Side-chain choices in a nanobody against a phage chaperone-like domain

The target is a phage tail assembly chaperone-like domain-containing protein from unclassified Caudoviricetes: MKTHIVNCKTGKSEIKDLTSEEISKVEEEKKLWNEKAFDRSMQRLRINRNNKLAETDFFSLSDVTMSSEMETYRQELRDITEGLTTVEQVEAVEFPAKPS

The starting binder is a nanobody, numbered sequentially along its chain: QVQLQESGGGLVQAGESLRLSCAASGGTFSDYTMGWFRQAPGKEREFVASILSKNGVTYAMDFVKGRFTISRDNSKNTLYLQMNSLKPEDTAVYYCAALSRSYGVRLESYYSYWGQGTQVTVSS

Predicted complex (target, then binder):
Amino acid sequence: MKTHIVNCKTGKSEIKDLTSEEISKVEEEKKLWNEKAFDRSMQRLRINRNNKLAETDFFSLSDVTMSSEMETYRQELRDITEGLTTVEQVEAVEFPAKPS
Amino acid sequence: QVQLQESGGGLVQAGESLRLSCAASGGTFSDYTMGWFRQAPGKEREFVASILSKNGVTYAMDFVKGRFTISRDNSKNTLYLQMNSLKPEDTAVYYCAALSRSYGVRLESYYSYWGQGTQVTVSS
Repeated sequence: MKTHIVNCKTGKSEIKDLTSEEISKVEEEKKLWNEKAFDRSMQRLRINRNNKLAETDFFSLSDVTMSSEMETYRQELRDITEGLTTVEQVEAVEFPAKPS
Repeated sequence: QVQLQESGGGLVQAGESLRLSCAASGGTFSDYTMGWFRQAPGKEREFVASILSKNGVTYAMDFVKGRFTISRDNSKNTLYLQMNSLKPEDTAVYYCAALSRSYGVRLESYYSYWGQGTQVTVSS
């Protein structure tokens, strides 16, 4: 792993190897940034999923008959986050089509 | 409907490698998320790994990460599982399965089509 260093006296730049300690710090900071990115992507997915559930909450009322297609759709929405651990996986989710 | 057939199982020693194949026919392979599950003697079938149809995003359980690699070749309608550094606890019947969704990929009940399984036995 290398870094770009600018010599303040000459204005010239150079590339130097990072120490083991510097490499460890860079890797730790990258891990934290990636973890936050995953949390943000999951939060967006959950919000979108919750909005889609809310659009169909009317069908869950006790005096309304819910079709089997709508029951399946709502269960699939509840399962939508299952097993996701990376931003790439979250971004690959395609929501089920809402039944009529 | 798709038909699935696994191959490549066998008896190997700990530390060795195997490559499983799953041939698909009777449907459009490229439309499916493909997964590998396994069932050890006396245990429930468990998720191992899966790979999405279009963008090739993969999922794998922690107990196989770094050792097993899932891949697919849509031109040959074939799913693969490269299994390296095999351990006796990897002994199981391995099943390939197909799912028409991009979510719930670890949920056995979402998979609609299943192969008959191929035995992998890892001796110490």

The site spans two target helices and their neighboring loops. The binder's CDR3 lies against an acidic stretch, target Glu76, Asp79 and Glu82, and reaches Ile80, Pro96 and the backbone of Ala92 and Glu94. Its CDR2 meets target Glu88 and Gln89. Every structure and outcome here is computed, and none has been measured. We compare each mutant with the template, the best design so far.

We begin with Tyr103Phe in CDR3, and computed binding goes up. The binder's tyrosine packs against target Glu76, Ile80 and Pro96 and hydrogen bonds to Glu76. Phenylalanine gives up that bond but keeps the packing. The ring seems to be what matters, and in these partly nonpolar surroundings the hydroxyl may not repay the cost of shedding water. This mutant becomes the template.

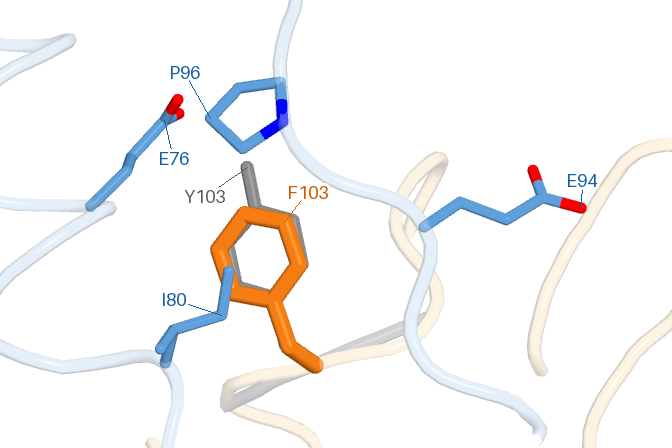
Tyr103Phe beside target Glu76, Ile80 and Pro96, with the old side chain gray, the new one orange and target residues blue. Each close-up shows one of several predicted models, with close polar atoms joined by dashes; the discussion ignores those that don't recur across predictions.

Tyr59Phe, Phe103Met and Tyr110Lys together score far below the template. The mutant has no reliable placement on the target. Binder Tyr59 had rested on target Gln89, Phe103 on Glu76, Ile80 and Pro96, and Tyr110 on Glu76 and Asp79. Trading the CDR3 rings for flexible chains may be costly, but we cannot separate the substitutions.

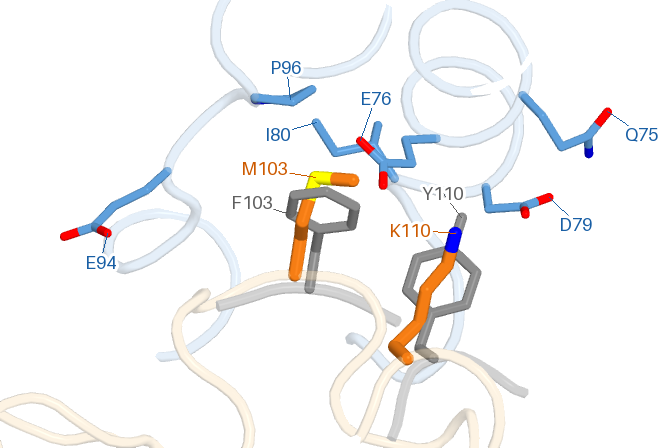
Phe103Met and Tyr110Lys near target Glu76, Asp79, Ile80 and Pro96.

With Leu107Phe, the nanobody is predicted to bind more weakly. Both side chains pack against target Asp79 and Glu82, so the larger residue finds no new partner. Perhaps a broad, rigid ring fits less comfortably here than a branched aliphatic chain.

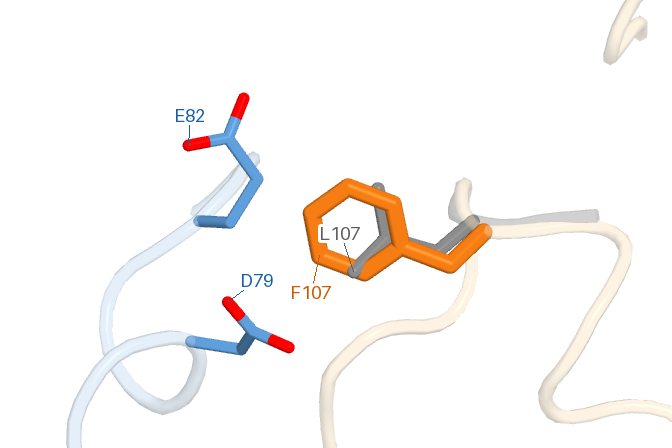
Leu107Phe with target Asp79 and Glu82.

Tyr110Glu is predicted to destabilize the complex severely. The binder's tyrosine lies against target Glu76 and Asp79 and hydrogen bonds to Asp79, whereas the mutant has no dependable binding mode. Glutamate removes both ring and donor and brings negative charge toward an acidic surface, any of which could hurt.

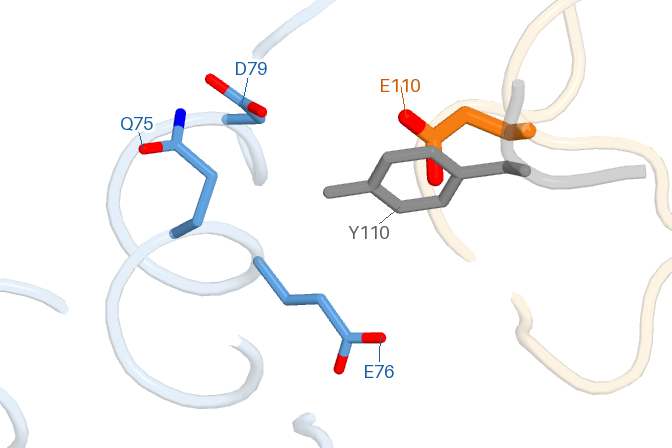
Tyr110Glu near target Gln75, Glu76 and Asp79.

Next come Phe103Tyr, Gly104Ala and Val105Thr, and computed binding drops sharply. The model cannot position this mutant with confidence. Tyrosine at 103 was compatible with the starting complex, and binder Gly104 and Val105 have no consistent target contact. They may help shape the loop, though neither is tested alone.

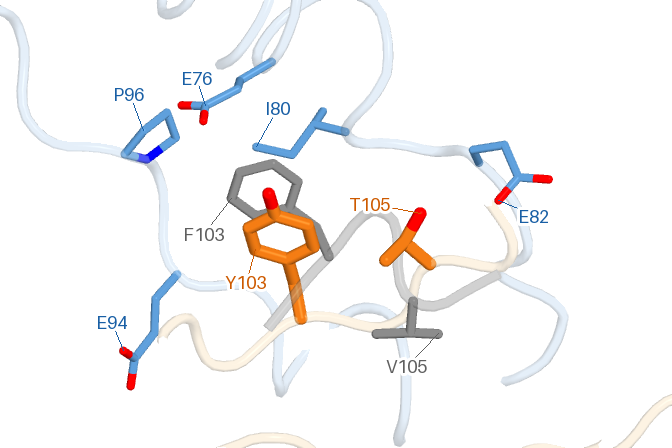
Phe103Tyr and Val105Thr laid onto the template's pose, near target Glu76, Ile80, Glu82 and Pro96.

The mutant carrying Val57Ser, Tyr59Gln and Arg106His scores far below the template. Binder Val57 normally packs on target Glu88 and Gln89, Tyr59 on Gln89, and Arg106 on Glu82 and Gly83. No convincing complex emerges now. Smaller polar replacements may strip packing surface from both loops at once.

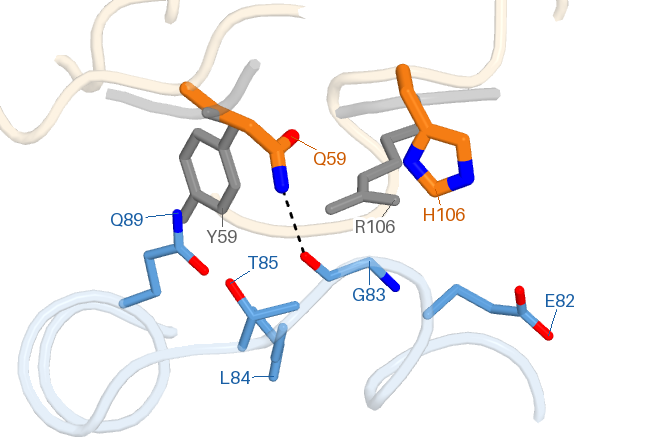
Tyr59Gln and Arg106His near target Glu82, Gly83 and Gln89.

Phe103Ser alone is predicted to bind much more weakly. Serine is too short to span target Glu76, Ile80 and Pro96 as the ring does, and the nanobody's placement becomes uncertain. This suggests that position 103 is an anchor.

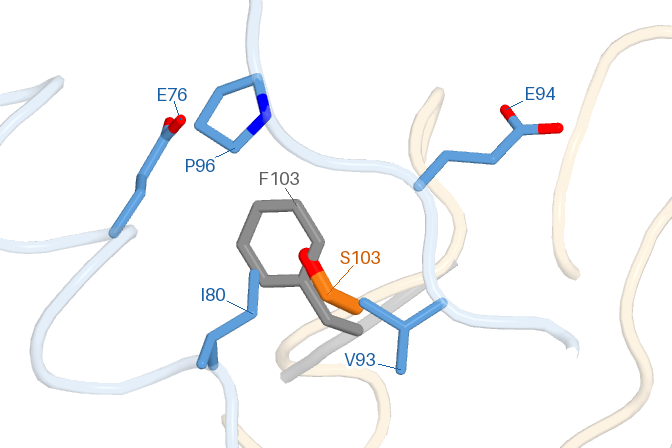
Phe103Ser among target Glu76, Ile80 and Pro96.

Combining Leu52Gln, Val57Ile and Ser102Asn sends computed binding steeply down. Locally, things look fine. Binder residue 52 still grazes target Ala92, and 57 still packs on Glu88 and Gln89. Asn102 keeps serine's hydrogen bonds to the backbone of Ala92 and Glu94 and adds packing on Val93 and Glu94. But binder Thr58 loses its backbone hydrogen bond to target Gln89, and Tyr59 loses its packing there. One or more of the substitutions may be shifting CDR2 out of place.

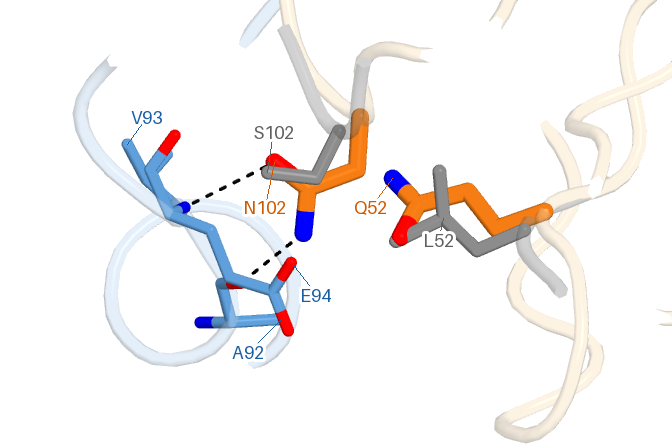
Ser102Asn and Leu52Gln beside target Ala92, Val93 and Glu94.

Leu52Ile, Leu99Arg and Phe103Tyr are together predicted to destabilize the complex greatly. Binder residue 52 still only brushes target Ala92, residue 99 has no steady contact before or after, and Tyr103 regains its hydrogen bond to Glu76. The contacts do not explain so large a loss.

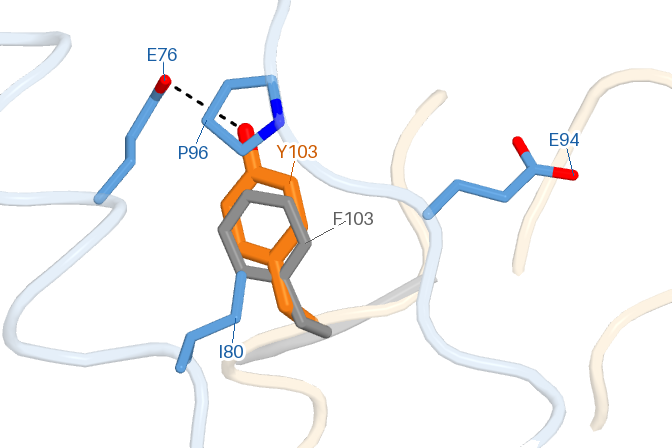
Phe103Tyr with target Glu76, Ile80, Glu94 and Pro96.

Leu52Ile and Phe103Tyr appear again, now with Asn55Gly, and this mutant scores below the template. Binder Ile52 and Tyr103 behave as before, while glycine loses asparagine's faint contact with target Ala92. The decline fits the earlier preference for Phe103. Since it is milder than the previous one, Arg99 may have been a liability, although position 55 differs too.

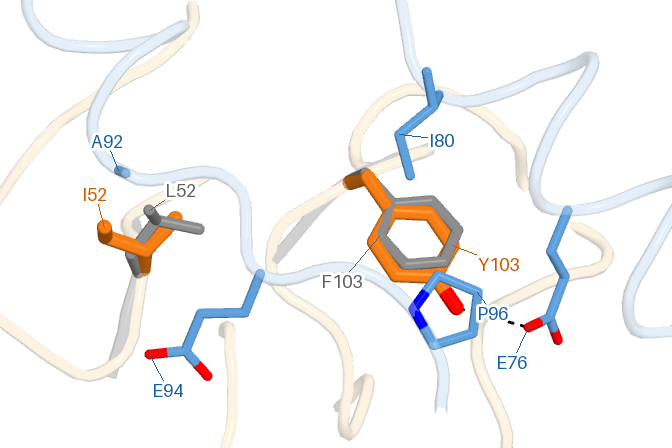
Phe103Tyr and Leu52Ile near target Glu76, Ile80, Ala92 and Pro96.

With Phe103Val, computed binding goes down a long way, and the model finds no trustworthy arrangement. Valine is nonpolar, but it presumably lacks the reach and flat face needed to cover target Glu76, Ile80 and Pro96. Hydrophobicity alone does not seem sufficient.

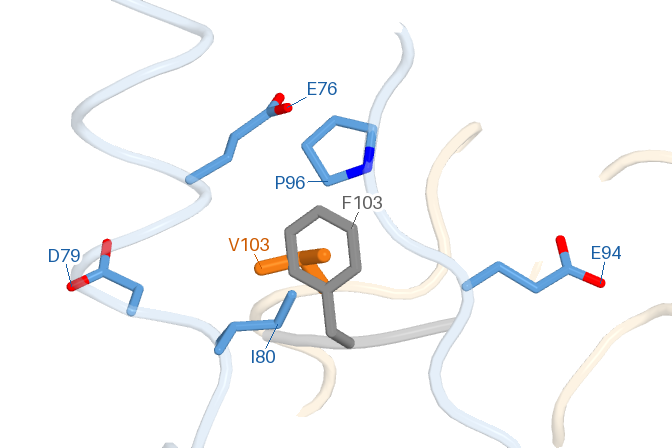
Phe103Val among target Glu76, Ile80 and Pro96.

Ser102Gly is predicted to bind far more weakly. The binder's serine hydrogen bonds to the backbone of target Ala92 and Glu94, and with glycine the docking becomes unreliable. Removing the hydroxyl and loosening the loop right beside Phe103 could both contribute.

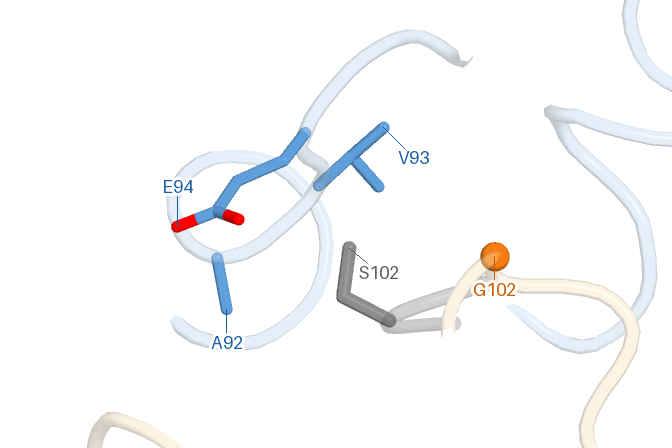
Ser102Gly laid onto the template's pose, beside target Ala92, Val93 and Glu94.

Tyr59Ile, Arg106His and Tyr110Arg as a group score far below the template. The original residues contact target Gln89, the Glu82 and Gly83 pair, and the Glu76 and Asp79 pair, respectively. The mutant has no well-defined position. Arginine might seem a natural partner for Asp79, but it does not rescue this combination.

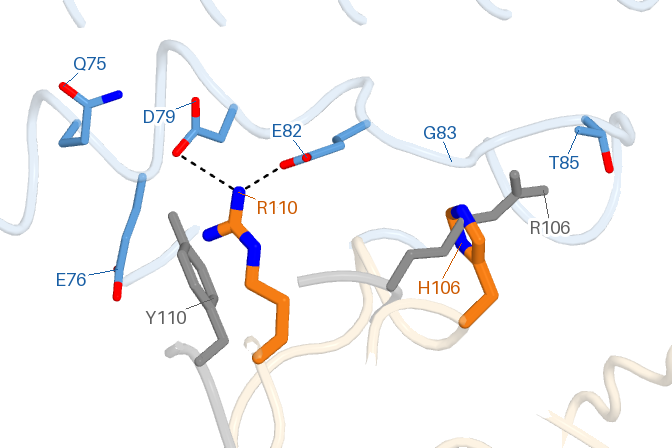
Tyr110Arg and Arg106His near target Glu76, Asp79, Glu82 and Gly83.

Arg106Tyr is predicted to destabilize the complex substantially, leaving the binding mode unresolved. The binder's arginine lies along target Glu82 and Gly83, offering a flexible chain and a positive charge near a carboxylate. Tyrosine offers neither, and its ring may be hard to accommodate.

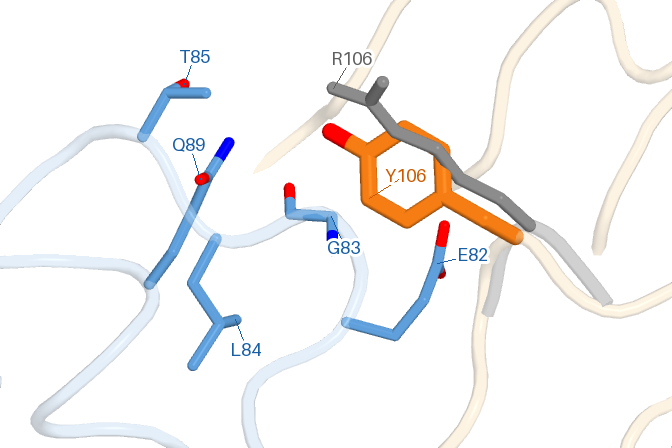
Arg106Tyr laid onto the template's pose, near target Glu82, Gly83 and Leu84.

For Tyr110Phe, computed binding falls heavily. Only a hydroxyl is removed, yet the model no longer places the nanobody reliably. The hydrogen bond from binder Tyr110 to target Asp79 therefore looks important. The same chemical change helped at 103, so each hydroxyl has to be judged in its own surroundings.

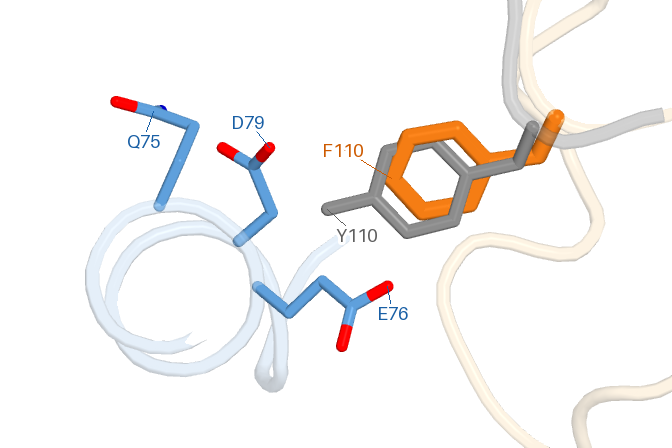
Tyr110Phe near target Gln75, Glu76 and Asp79.

The Tyr59Leu mutant is predicted to bind much more weakly. The binder's tyrosine rests against target Gln89, and leucine yields no credible complex. A flat ring may support the glutamine side chain in a way that a branched one cannot.

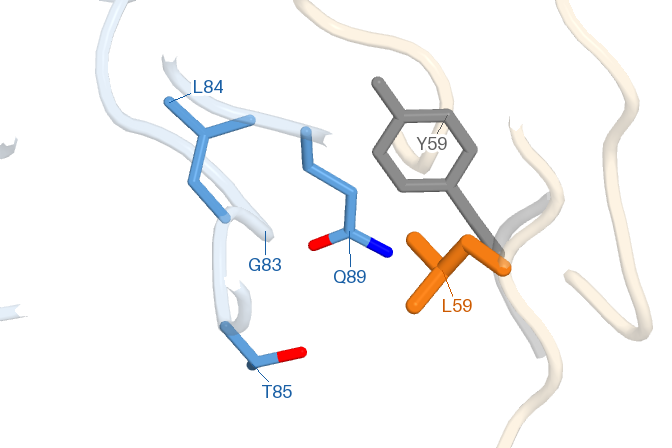
Tyr59Leu near target Gly83, Leu84 and Gln89.

Asn55Ser, Tyr59Phe and Leu107Ile together score above the template. Binder Ser55, like the asparagine, just skims target Ala92, and Ile107 keeps leucine's packing on Asp79 and Glu82. Phe59 retains Gln89 and also reaches Leu84, a suitable nonpolar partner. Meanwhile, binder Ser102 loses its bond to the Ala92 backbone, and Tyr110 its packing on Glu76. The Leu84 contact could explain the gain, but no substitution is isolated. All three carry forward into the new template.

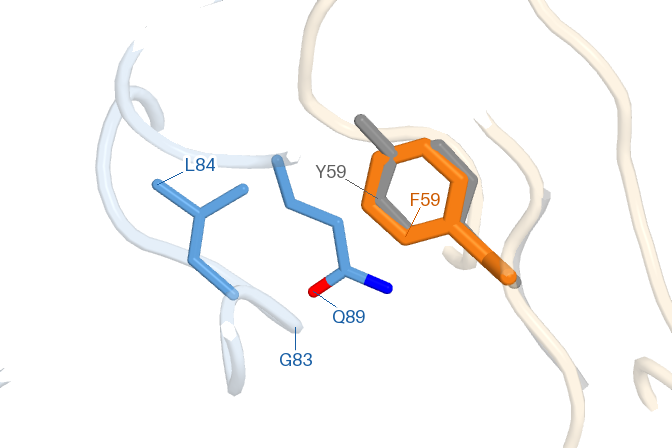
Tyr59Phe beside target Gly83, Leu84 and Gln89.

Ile107Tyr sends computed binding far down. Tyrosine keeps the packing on target Asp79 and Glu82 and even adds a hydrogen bond to Glu82, so the contacts alone do not account for the result. Taken with Leu107Phe, it suggests that aromatic bulk suits this position poorly.

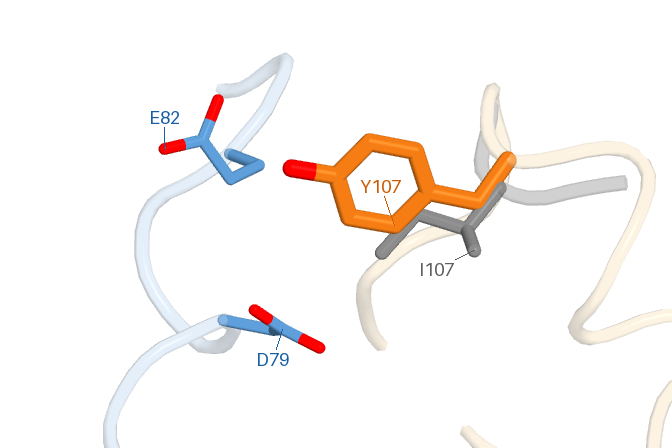
Ile107Tyr with target Asp79 and Glu82.

With Arg106Ile, the nanobody is predicted to bind more weakly. In this template, binder Arg106 forms a salt bridge with target Glu82 and packs on Gly83. Isoleucine touches both but cannot pair with the charge, which probably outweighs binder Ser102 recovering its bond to the Ala92 backbone.

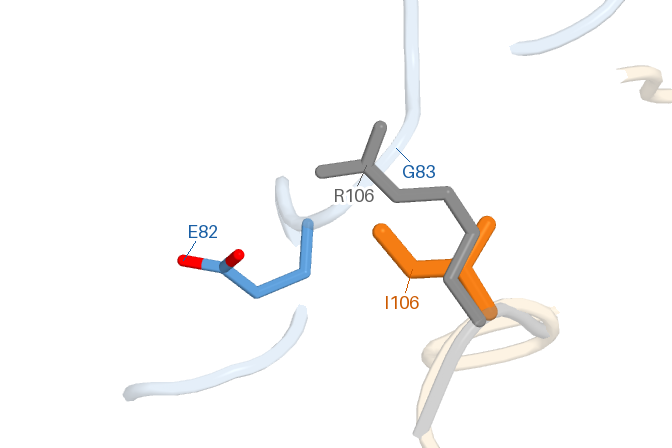
Arg106Ile with target Glu82 and Gly83.

The best design overall carries Asn55Ser, Tyr59Phe, Tyr103Phe and Leu107Ile. It scores far above the start, and its predicted interface is moderately confident: QVQLQESGGGLVQAGESLRLSCAASGGTFSDYTMGWFRQAPGKEREFVASILSKSGVTFAMDFVKGRFTISRDNSKNTLYLQMNSLKPEDTAVYYCAALSRSFGVRIESYYSYWGQGTQVTVSS

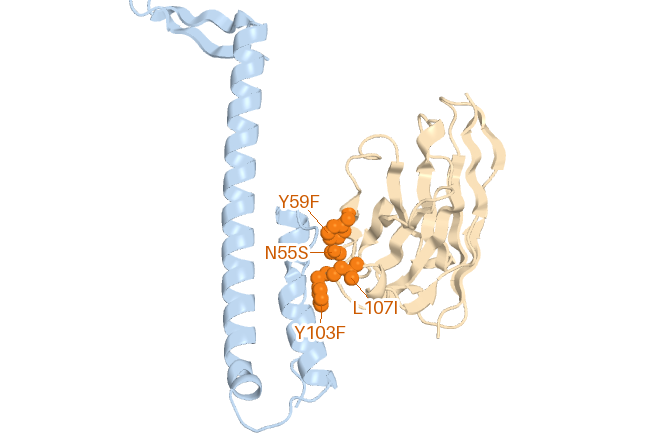
The whole final complex, with the target pale blue, the binder pale orange and side chains that differ from the start as orange spheres.

So what does this target want? In CDR3, the predictions favor an aromatic ring at 103, preferably phenylalanine, against target Glu76, Ile80 and Pro96. They favor tyrosine at 110, bonding to Asp79, arginine at 106, pairing with Glu82, and serine at 102, bonding to the Glu94 backbone. Position 107 does best with isoleucine or leucine. Binder Arg101 forms a salt bridge with target Glu76, though it is never varied.

In CDR2, the predictions favor a ring at 59, with phenylalanine reaching target Leu84 and Gln89 in the best design. That design also keeps binder Val57 against Glu88, Gln89 and Ala92, and the backbone bond between binder Thr58 and target Gln89.

The predictions argue against small residues at 103, aromatics at 107, glycine at 102, leucine at 59, and giving up the charge at 106 or the hydroxyl at 110. They also warn against choosing a side chain just because it adds a hydrogen bond: at both 103 and 107, tyrosine makes one and still scores below the nonpolar residue.